Biochemist: The site on this target, the copper chaperone PCu(A)C from Caulobacterales, sets acidic loops beside largely nonpolar strands. How does a nanobody cover the greasy surface while leaving those carboxylates with water or hydrogen-bond partners?

The target is MRGWMALALLAVALSGCATAPTPMTWAFSADRQEGAKLALGVPDTDDVLLVAVCEPQSGEISLTIVGRPNDAAVLELHSGKIWQRYAGAGIGGGDSIVGAMDIQFHLRADDPVLAQVADTGELTLVLGARRQILPNGFASEHDFITACRARP

The starting nanobody is ELQLVESGGGLVQAGGSLTVSCAASGFTFSDYTMGWSRQAPGKERELVAGIFSSGRTLYADTVKGRFTISRDNAKNTLYLQMNSLKPEDTAMYYCARDAFNFGLPLILYGYWGQGTQVTVSG

Computed backbone of the complex, before any changes:
Amino acid sequence: MRGWMALALLAVALSGCATAPTPMTWAFSADRQEGAKLALGVPDTDDVLLVAVCEPQSGEISLTIVGRPNDAAVLELHSGKIWQRYAGAGIGGGDSIVGAMDIQFHLRADDPVLAQVADTGELTLVLGARRQILPNGFASEHDFITACRARP
Amino acid sequence: ELQLVESGGGLVQAGGSLTVSCAASGFTFSDYTMGWSRQAPGKERELVAGIFSSGRTLYADTVKGRFTISRDNAKNTLYLQMNSLKPEDTAMYYCARDAFNFGLPLILYGYWGQGTQVTVSG
């Protein structure tokens, strides 16, 4: 048991952060019946960070983020040096995603920050004091944002 | 065409048991997380239970220990066994397919059927 405890500490000692990264995975789906959807969470658990939905080619995206107590209702999205601020729209309590507090934001698919996300996969969320660098999900993020862009 | 058809609802006395089922078609059933949600009159729809393609399950705290979700991938059928029913379990119960064919439990963002009514008296 001493070796197990030492191995566990060595596995965690690679991180200077207070929290070991949860292995979150992006998922993308697009369907005529259900529209386009993007999510980030831990597979086979109820640990979901965000869900985005759009009707394809509409130009409008609804982003829902699993909130924590004291999160601000103002979101910043950052991709590289590009960033944009969004005001929250409706805060749902309850179990609709996985029993967490939800914060909803309305985005446009042609926002410059989303163009950068589609090109690079780089995305950081800022909700007041909460700053969270997301794993790079280039293919999923790219495909979702592209599906949501308004028809030329 | 994607279809989810719920059945097995009805009137039951408090403390009783009931099983609802859901026949699925139009997609590869075994690839998706499936689940049950419910909505009582005047209330928001809530997650009841989910079952991943791996077979792992999750439950809302209000039903844990009383309800059992299961799936039969050969028959494309989802089940919810409800035991020790209470009047507060009265609701329309909806079968749902997760939003993705990748194991995230986004039941309420998925496709759902027309529902089957469960009414618990007493």

Structural biologist: Every structure and binding outcome here is computed, with nothing measured. Numbering runs sequentially along each chain, not by an antibody scheme. Each round is compared with the parent sequence, the best design so far.

Biochemist: Binder Arg56, in CDR2, hydrogen-bonds to target Asp44's backbone; Gly110, in CDR3, grazes target Glu34 and Lys37. Can I order R56K with G110D without losing binding?

Structural biologist: Yes, predicted binding holds steady. The pose shifts, both new residues make only glancing contact, and binder Arg97 loses its salt bridge to target Glu34. The parent sequence stays.

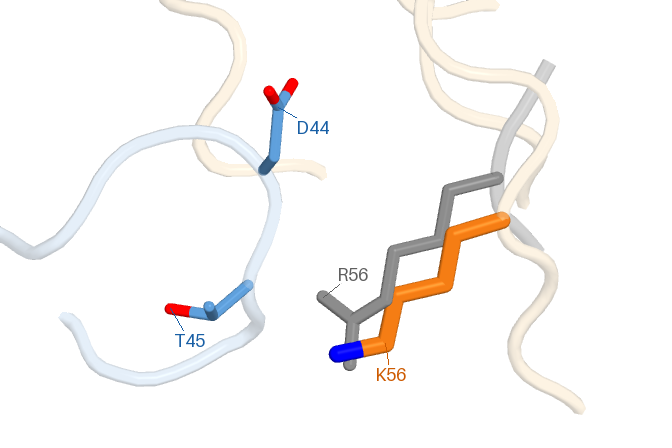
R56K beside target Asp44 and Thr45, with the old side chain gray, the new orange and target residues blue. Here and below, any dashes link polar atoms that lie close in one sampled model; only those that persist from model to model count as bonds in the text.

Biochemist: Binder Ser54 and Leu58, flanking Arg56, brush target Asp44 and Asp46 respectively. Claim: S54T, R56Y and L58D make a better binder. Agree?

Structural biologist: Disagree; predicted binding is worse, with no reliable pose. Another carboxylate beside this acidic loop may be repelled.

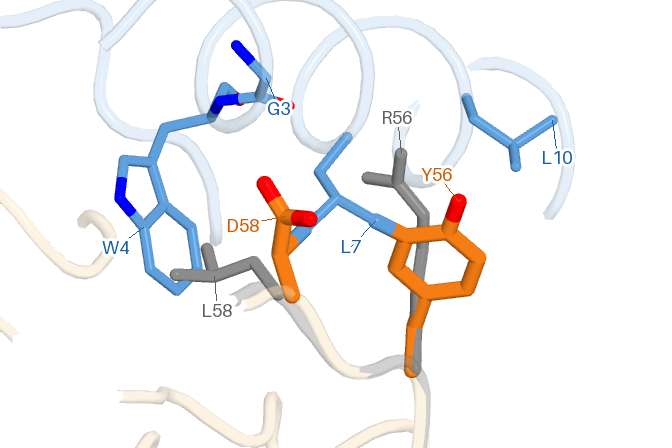
R56Y and L58D with target Gly3, Trp4, Leu7 and Leu10, the old binder overlaid on the new pose.

Biochemist: Ser54 grazes target Asp44; in CDR3, Pro105 rests on target Thr45, Asp46 and Val48, and Tyr111 on Gln33 and Glu34. Does the S54A, P105H, Y111V variant bind less well?

Structural biologist: No, it is predicted to bind better, and becomes the parent sequence. In a shifted pose, His105 meets target Val66, Val111 retains target Glu34, and Ala54 still grazes target Asp44. Binder Asn101 gains a backbone hydrogen bond to that aspartate. Reseating CDR3 may explain the gain.

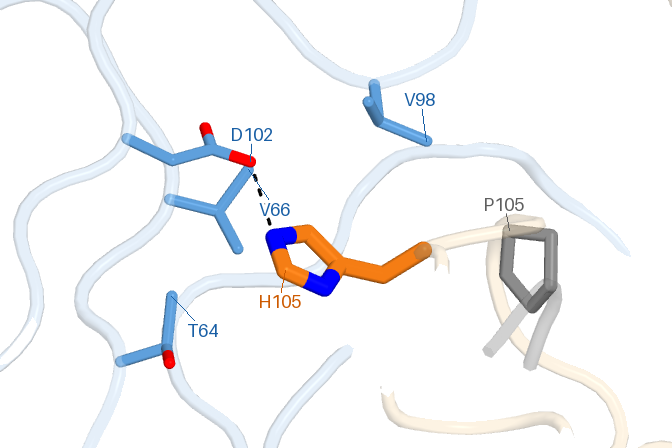
P105H with target Thr64, Val66, Val98 and Asp102, the old binder overlaid on the new pose.

Biochemist: In what direction would N101V, H105I and V111S, at those three CDR3 contacts, move binding?

Structural biologist: Downward, in the prediction. No dependable pose emerges, so contacts cannot say which edit costs most.

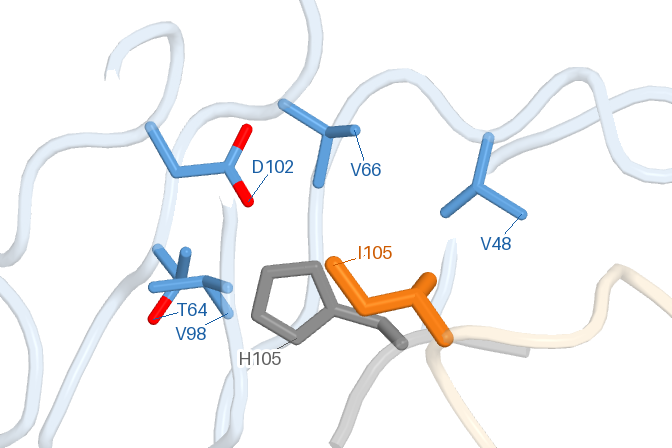
H105I near target Val48, Val66 and Val98.

Biochemist: Binder Phe52, in CDR2, lies against target Asp44 and Thr45. Ala99 skims target Ser29 and Glu34, which Val111 also touches. Hypothetically, are F52Q, A99H and V111Y better or worse?

Structural biologist: Worse, as modelled, without a settled pose. Larger side chains might crowd the target's Glu34 loop.

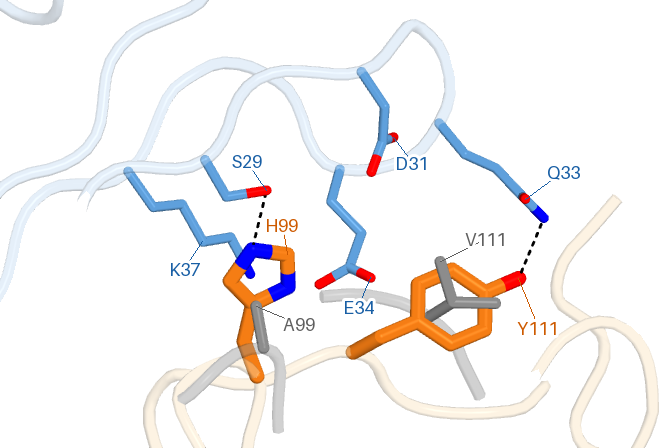
A99H and V111Y near target Ser29, Glu34 and Lys37.

Biochemist: Phe52 and Leu58 touch the target's Asp44 loop; binder Leu108 has no steady partner. Assume F52S, L58F and L108V. Is binding predicted to drop?

Structural biologist: Yes, it is, and the placement is uncertain. Reshaping two CDR2 contacts together may spoil their fit.

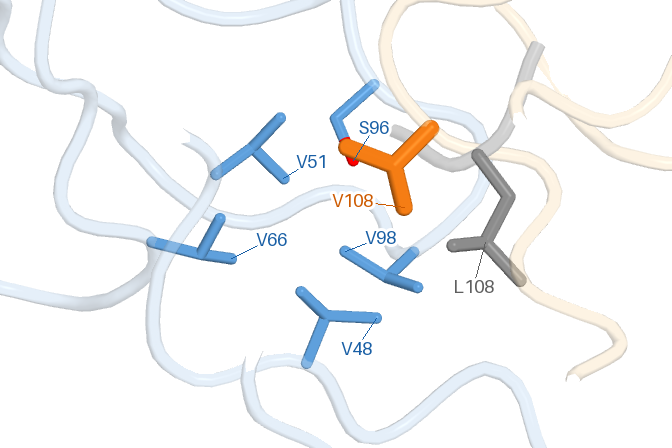
L108V with target Val48, Val51 and Val66, the old binder overlaid on the new pose.

Biochemist: Binder Phe102 nestles among target Ala27, Ala39 through Pro43, and Val48. Tyr109 grazes target Lys37, while Tyr59 lacks steady contact. Can I safely order Y59L, F102H and Y109F?

Structural biologist: No, expect weaker binding. No convincing pose appears; polar histidine plausibly suits that nonpolar patch poorly, though it isn't tested alone.

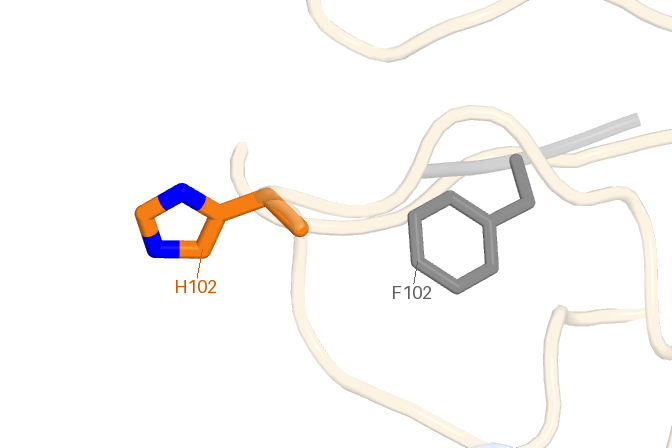
F102H, the old binder overlaid on the new pose, with no target residue close enough to draw.

Biochemist: Binder Phe52, His105 and Val111 touch target Asp44, Val66 and Glu34 respectively. Claim: F52L, H105P and V111Y improve binding. Agree?

Structural biologist: Disagree; computed binding is worse, with the pose unresolved. Restoring two starting residues may undo CDR3's reseating.

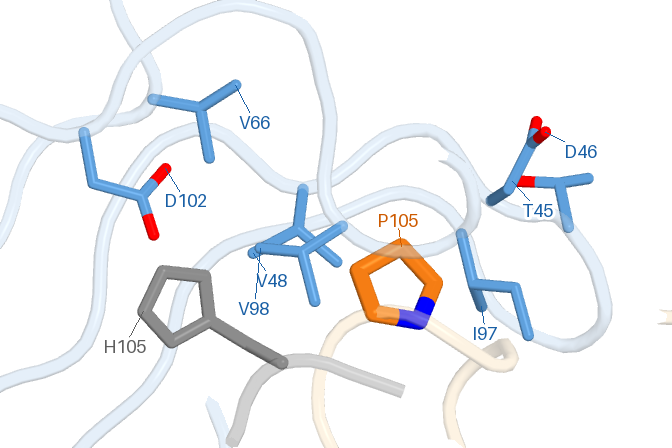
H105P near target Asp46, Val48 and Val66.

Biochemist: Phe52 covers target Asp44 and Thr45, and Leu58 meets target Asp46. Does F52T with L58F bind less well?

Structural biologist: Yes, far less well in the prediction, with no trustworthy pose. Both variants carrying L58F lose, hinting that its ring is too bulky there.

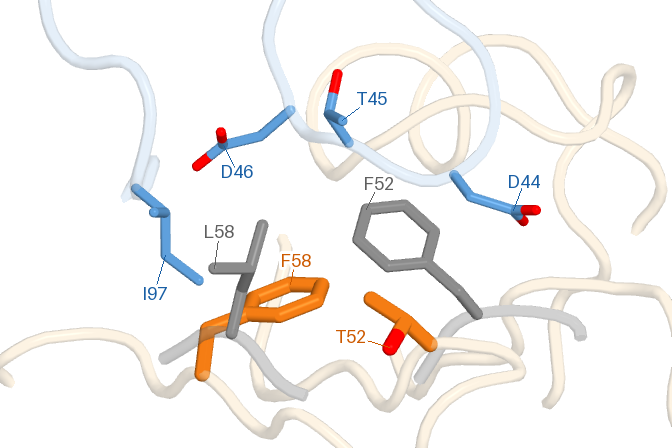
F52T and L58F near target Asp44, Thr45, Asp46 and Ile97.

Biochemist: Binder Ala54 and Arg56 only skim the target's Asp44 loop, and Gly110 its Glu34 and Lys37. Which way would A54S, R56K and G110D move binding?

Structural biologist: Upward, as predicted, giving a new parent sequence. Ser54 hydrogen-bonds to target Asp44, Lys56 to its backbone, and Asp110 rests against target Glu34, although binder Arg97 loses its salt bridges. Donors around Asp44 probably help. R56K with G110D made no clear difference earlier, so the benefit seems to depend on His105, Val111 or both.

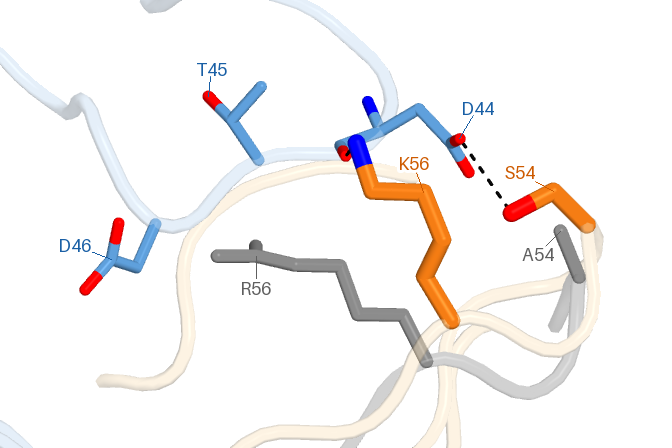
R56K and A54S beside target Asp44, Thr45 and Asp46.

Biochemist: Binder Phe52 and Asn101 engage target Asp44; His105 now touches target Val66, Asp95 and Ser96 and hydrogen-bonds to target Asp102. Would F52S, N101Y and H105T be better or worse?

Structural biologist: Far worse, by prediction, with no credible pose. Disturbing three contacts together may unseat both binder loops.

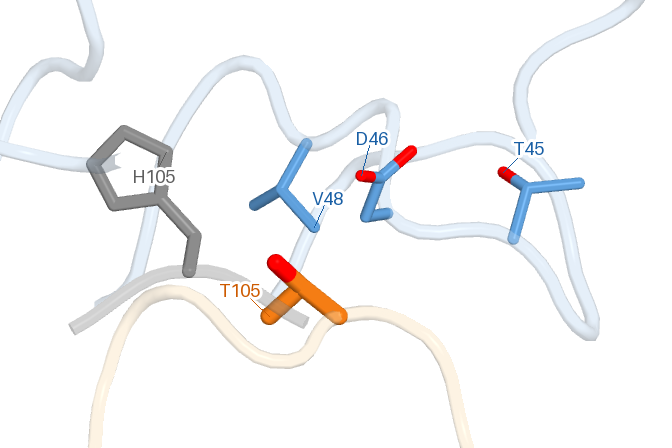
H105T with target Thr45, Asp46 and Val48, the old binder overlaid on the new pose.

Biochemist: Phe52 still covers target Asp44 and Thr45, while Val111 now lacks a steady partner. Assume F52T and V111Y. Does predicted binding drop?

Structural biologist: Yes, it drops. Thr52 touches target Asp44 and Tyr111 grazes target Glu34, but the pose shifts. Binder Ser54 and Asn101 lose hydrogen bonds to Asp44, a likely cost.

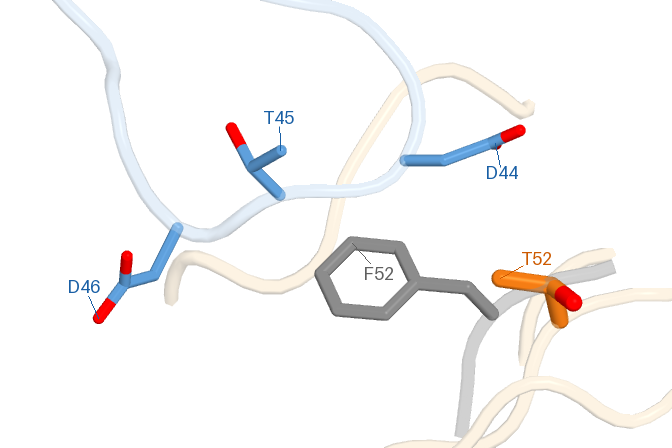
F52T beside target Asp44, Thr45 and Asp46.

Biochemist: Binder Gly50 brushes target Ile97, and Asn101 pairs backbones with target Asp44. Can I order G50A with N101Y without worry?

Structural biologist: No, predicted binding falls sharply, leaving no reliable pose. Every variant replacing Asn101 loses, so asparagine may support the loop's shape, though other edits always accompany the change.

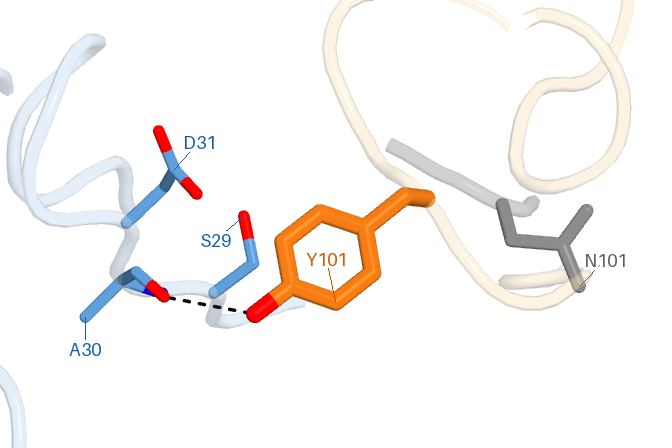
N101Y with target Ser29, Ala30 and Asp31, the old binder overlaid on the new pose.

Biochemist: Binder Ile107 and Tyr109 make backbone hydrogen bonds to target Lys37, and Ile107 leans on target Val51 and Val53. Claim: I107N with Y109H binds better. Agree?

Structural biologist: Disagree; modelled binding is worse. Both hydrogen bonds survive, but Asn107 loses the valine contacts, suggesting that nonpolar bulk matters there.

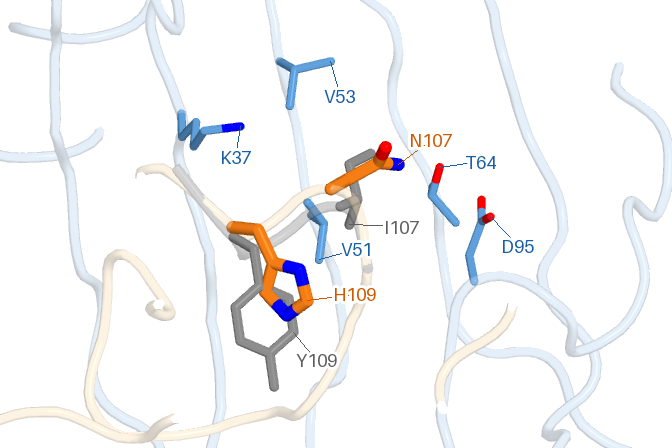
I107N and Y109H near target Lys37, Val51 and Val53.

Biochemist: Binder Asp98, in CDR3, has no steady contact, and Phe52 sits on target Asp44 and Thr45. Does F52T with D98G bind less well?

Structural biologist: No, it is predicted to bind better, and becomes the parent sequence. Thr52 keeps both contacts and hydrogen-bonds to target Asp44, as does binder Ser53's backbone. Gly98 has no steady partner; it might relax the loop or reduce charge repulsion. F52T appears in two losing variants, so it cannot take sole credit.

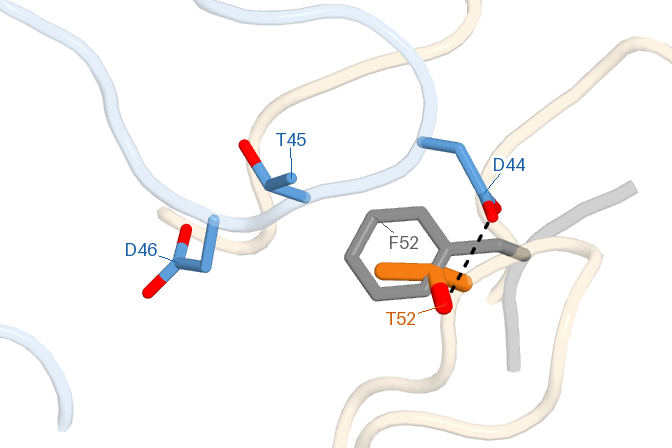
F52T beside target Asp44, Thr45 and Asp46.

Biochemist: Ser53 has that bond, binder Phe100 spans target Ala27 through Ser29, Lys37 and Ala39, and Gly103 pairs backbones with target Thr45. Where would S53E, F100V and G103A move binding?

Structural biologist: Far downward, as computed. Glu53 loses steady contact, Val100 keeps only target Ala27, and Ala103 merely brushes target Thr45. Lost aromatic coverage, lost hydrogen bonds and added negative charge could all contribute.

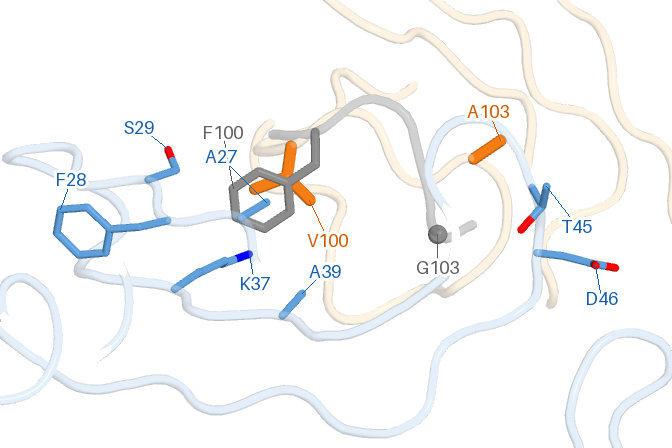
F100V and G103A near target Ala27, Lys37, Ala39 and Thr45.

Biochemist: Binder Leu58 touches target Ile97, Phe102 fills its nonpolar patch, and Leu106 grazes target Asp95. Hypothetically, are L58M, F102T and L106H better or worse?

Structural biologist: Far worse, in the prediction, without a dependable pose. Threonine probably cannot cover what the ring does, though the other edits may share the blame.

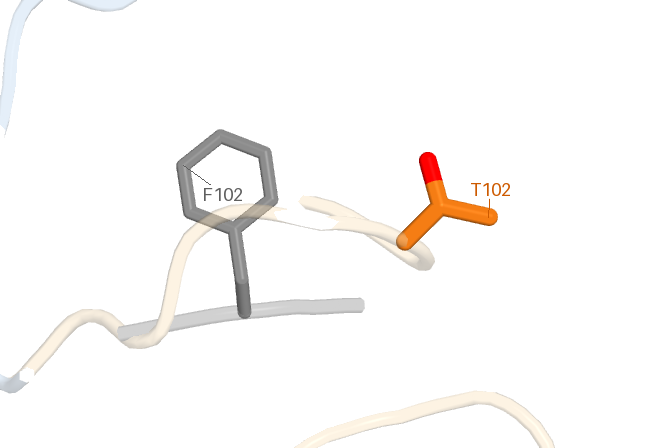
F102T, the old binder overlaid on the new pose, with no target residue close enough to draw.

Biochemist: Which design ranks best overall?

Structural biologist: The one carrying F52T, R56K, D98G, P105H, G110D and Y111V. Its predicted binding is far better than the start's, with moderate confidence in the interface.

Its sequence is ELQLVESGGGLVQAGGSLTVSCAASGFTFSDYTMGWSRQAPGKERELVAGITSSGKTLYADTVKGRFTISRDNAKNTLYLQMNSLKPEDTAMYYCARGAFNFGLHLILYDVWGQGTQVTVSG

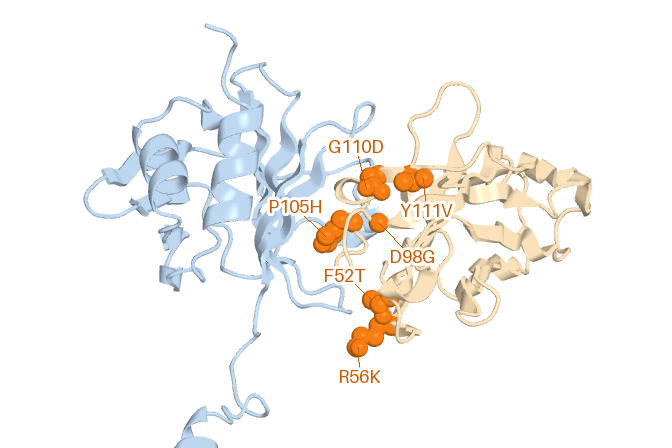
The final complex, target pale blue and binder pale orange, with side chains differing from the start as orange spheres.

Biochemist: What does this target want from a binder?

Structural biologist: The predictions favor a CDR3 that lays aromatic Phe100 and Phe102 over the target's strands around Ala27 and Ala39, with nonpolar Ile107 against target Val51 and Val53. Binder Asn101 and Gly103 pair backbones with the acidic loop. In CDR2, small hydroxyl donors, Thr52 and Ser54, surround target Asp44, while Lys56 adds a salt bridge. Binder Gly98, His105, Asp110 and Val111 are favored only as parts of combinations.

The predictions disfavor smaller or polar replacements for the two CDR3 phenylalanines, a polar residue at 107, replacing Asn101, a ring at 58, and added carboxylates in CDR2. Each warning is an inference from edits made together.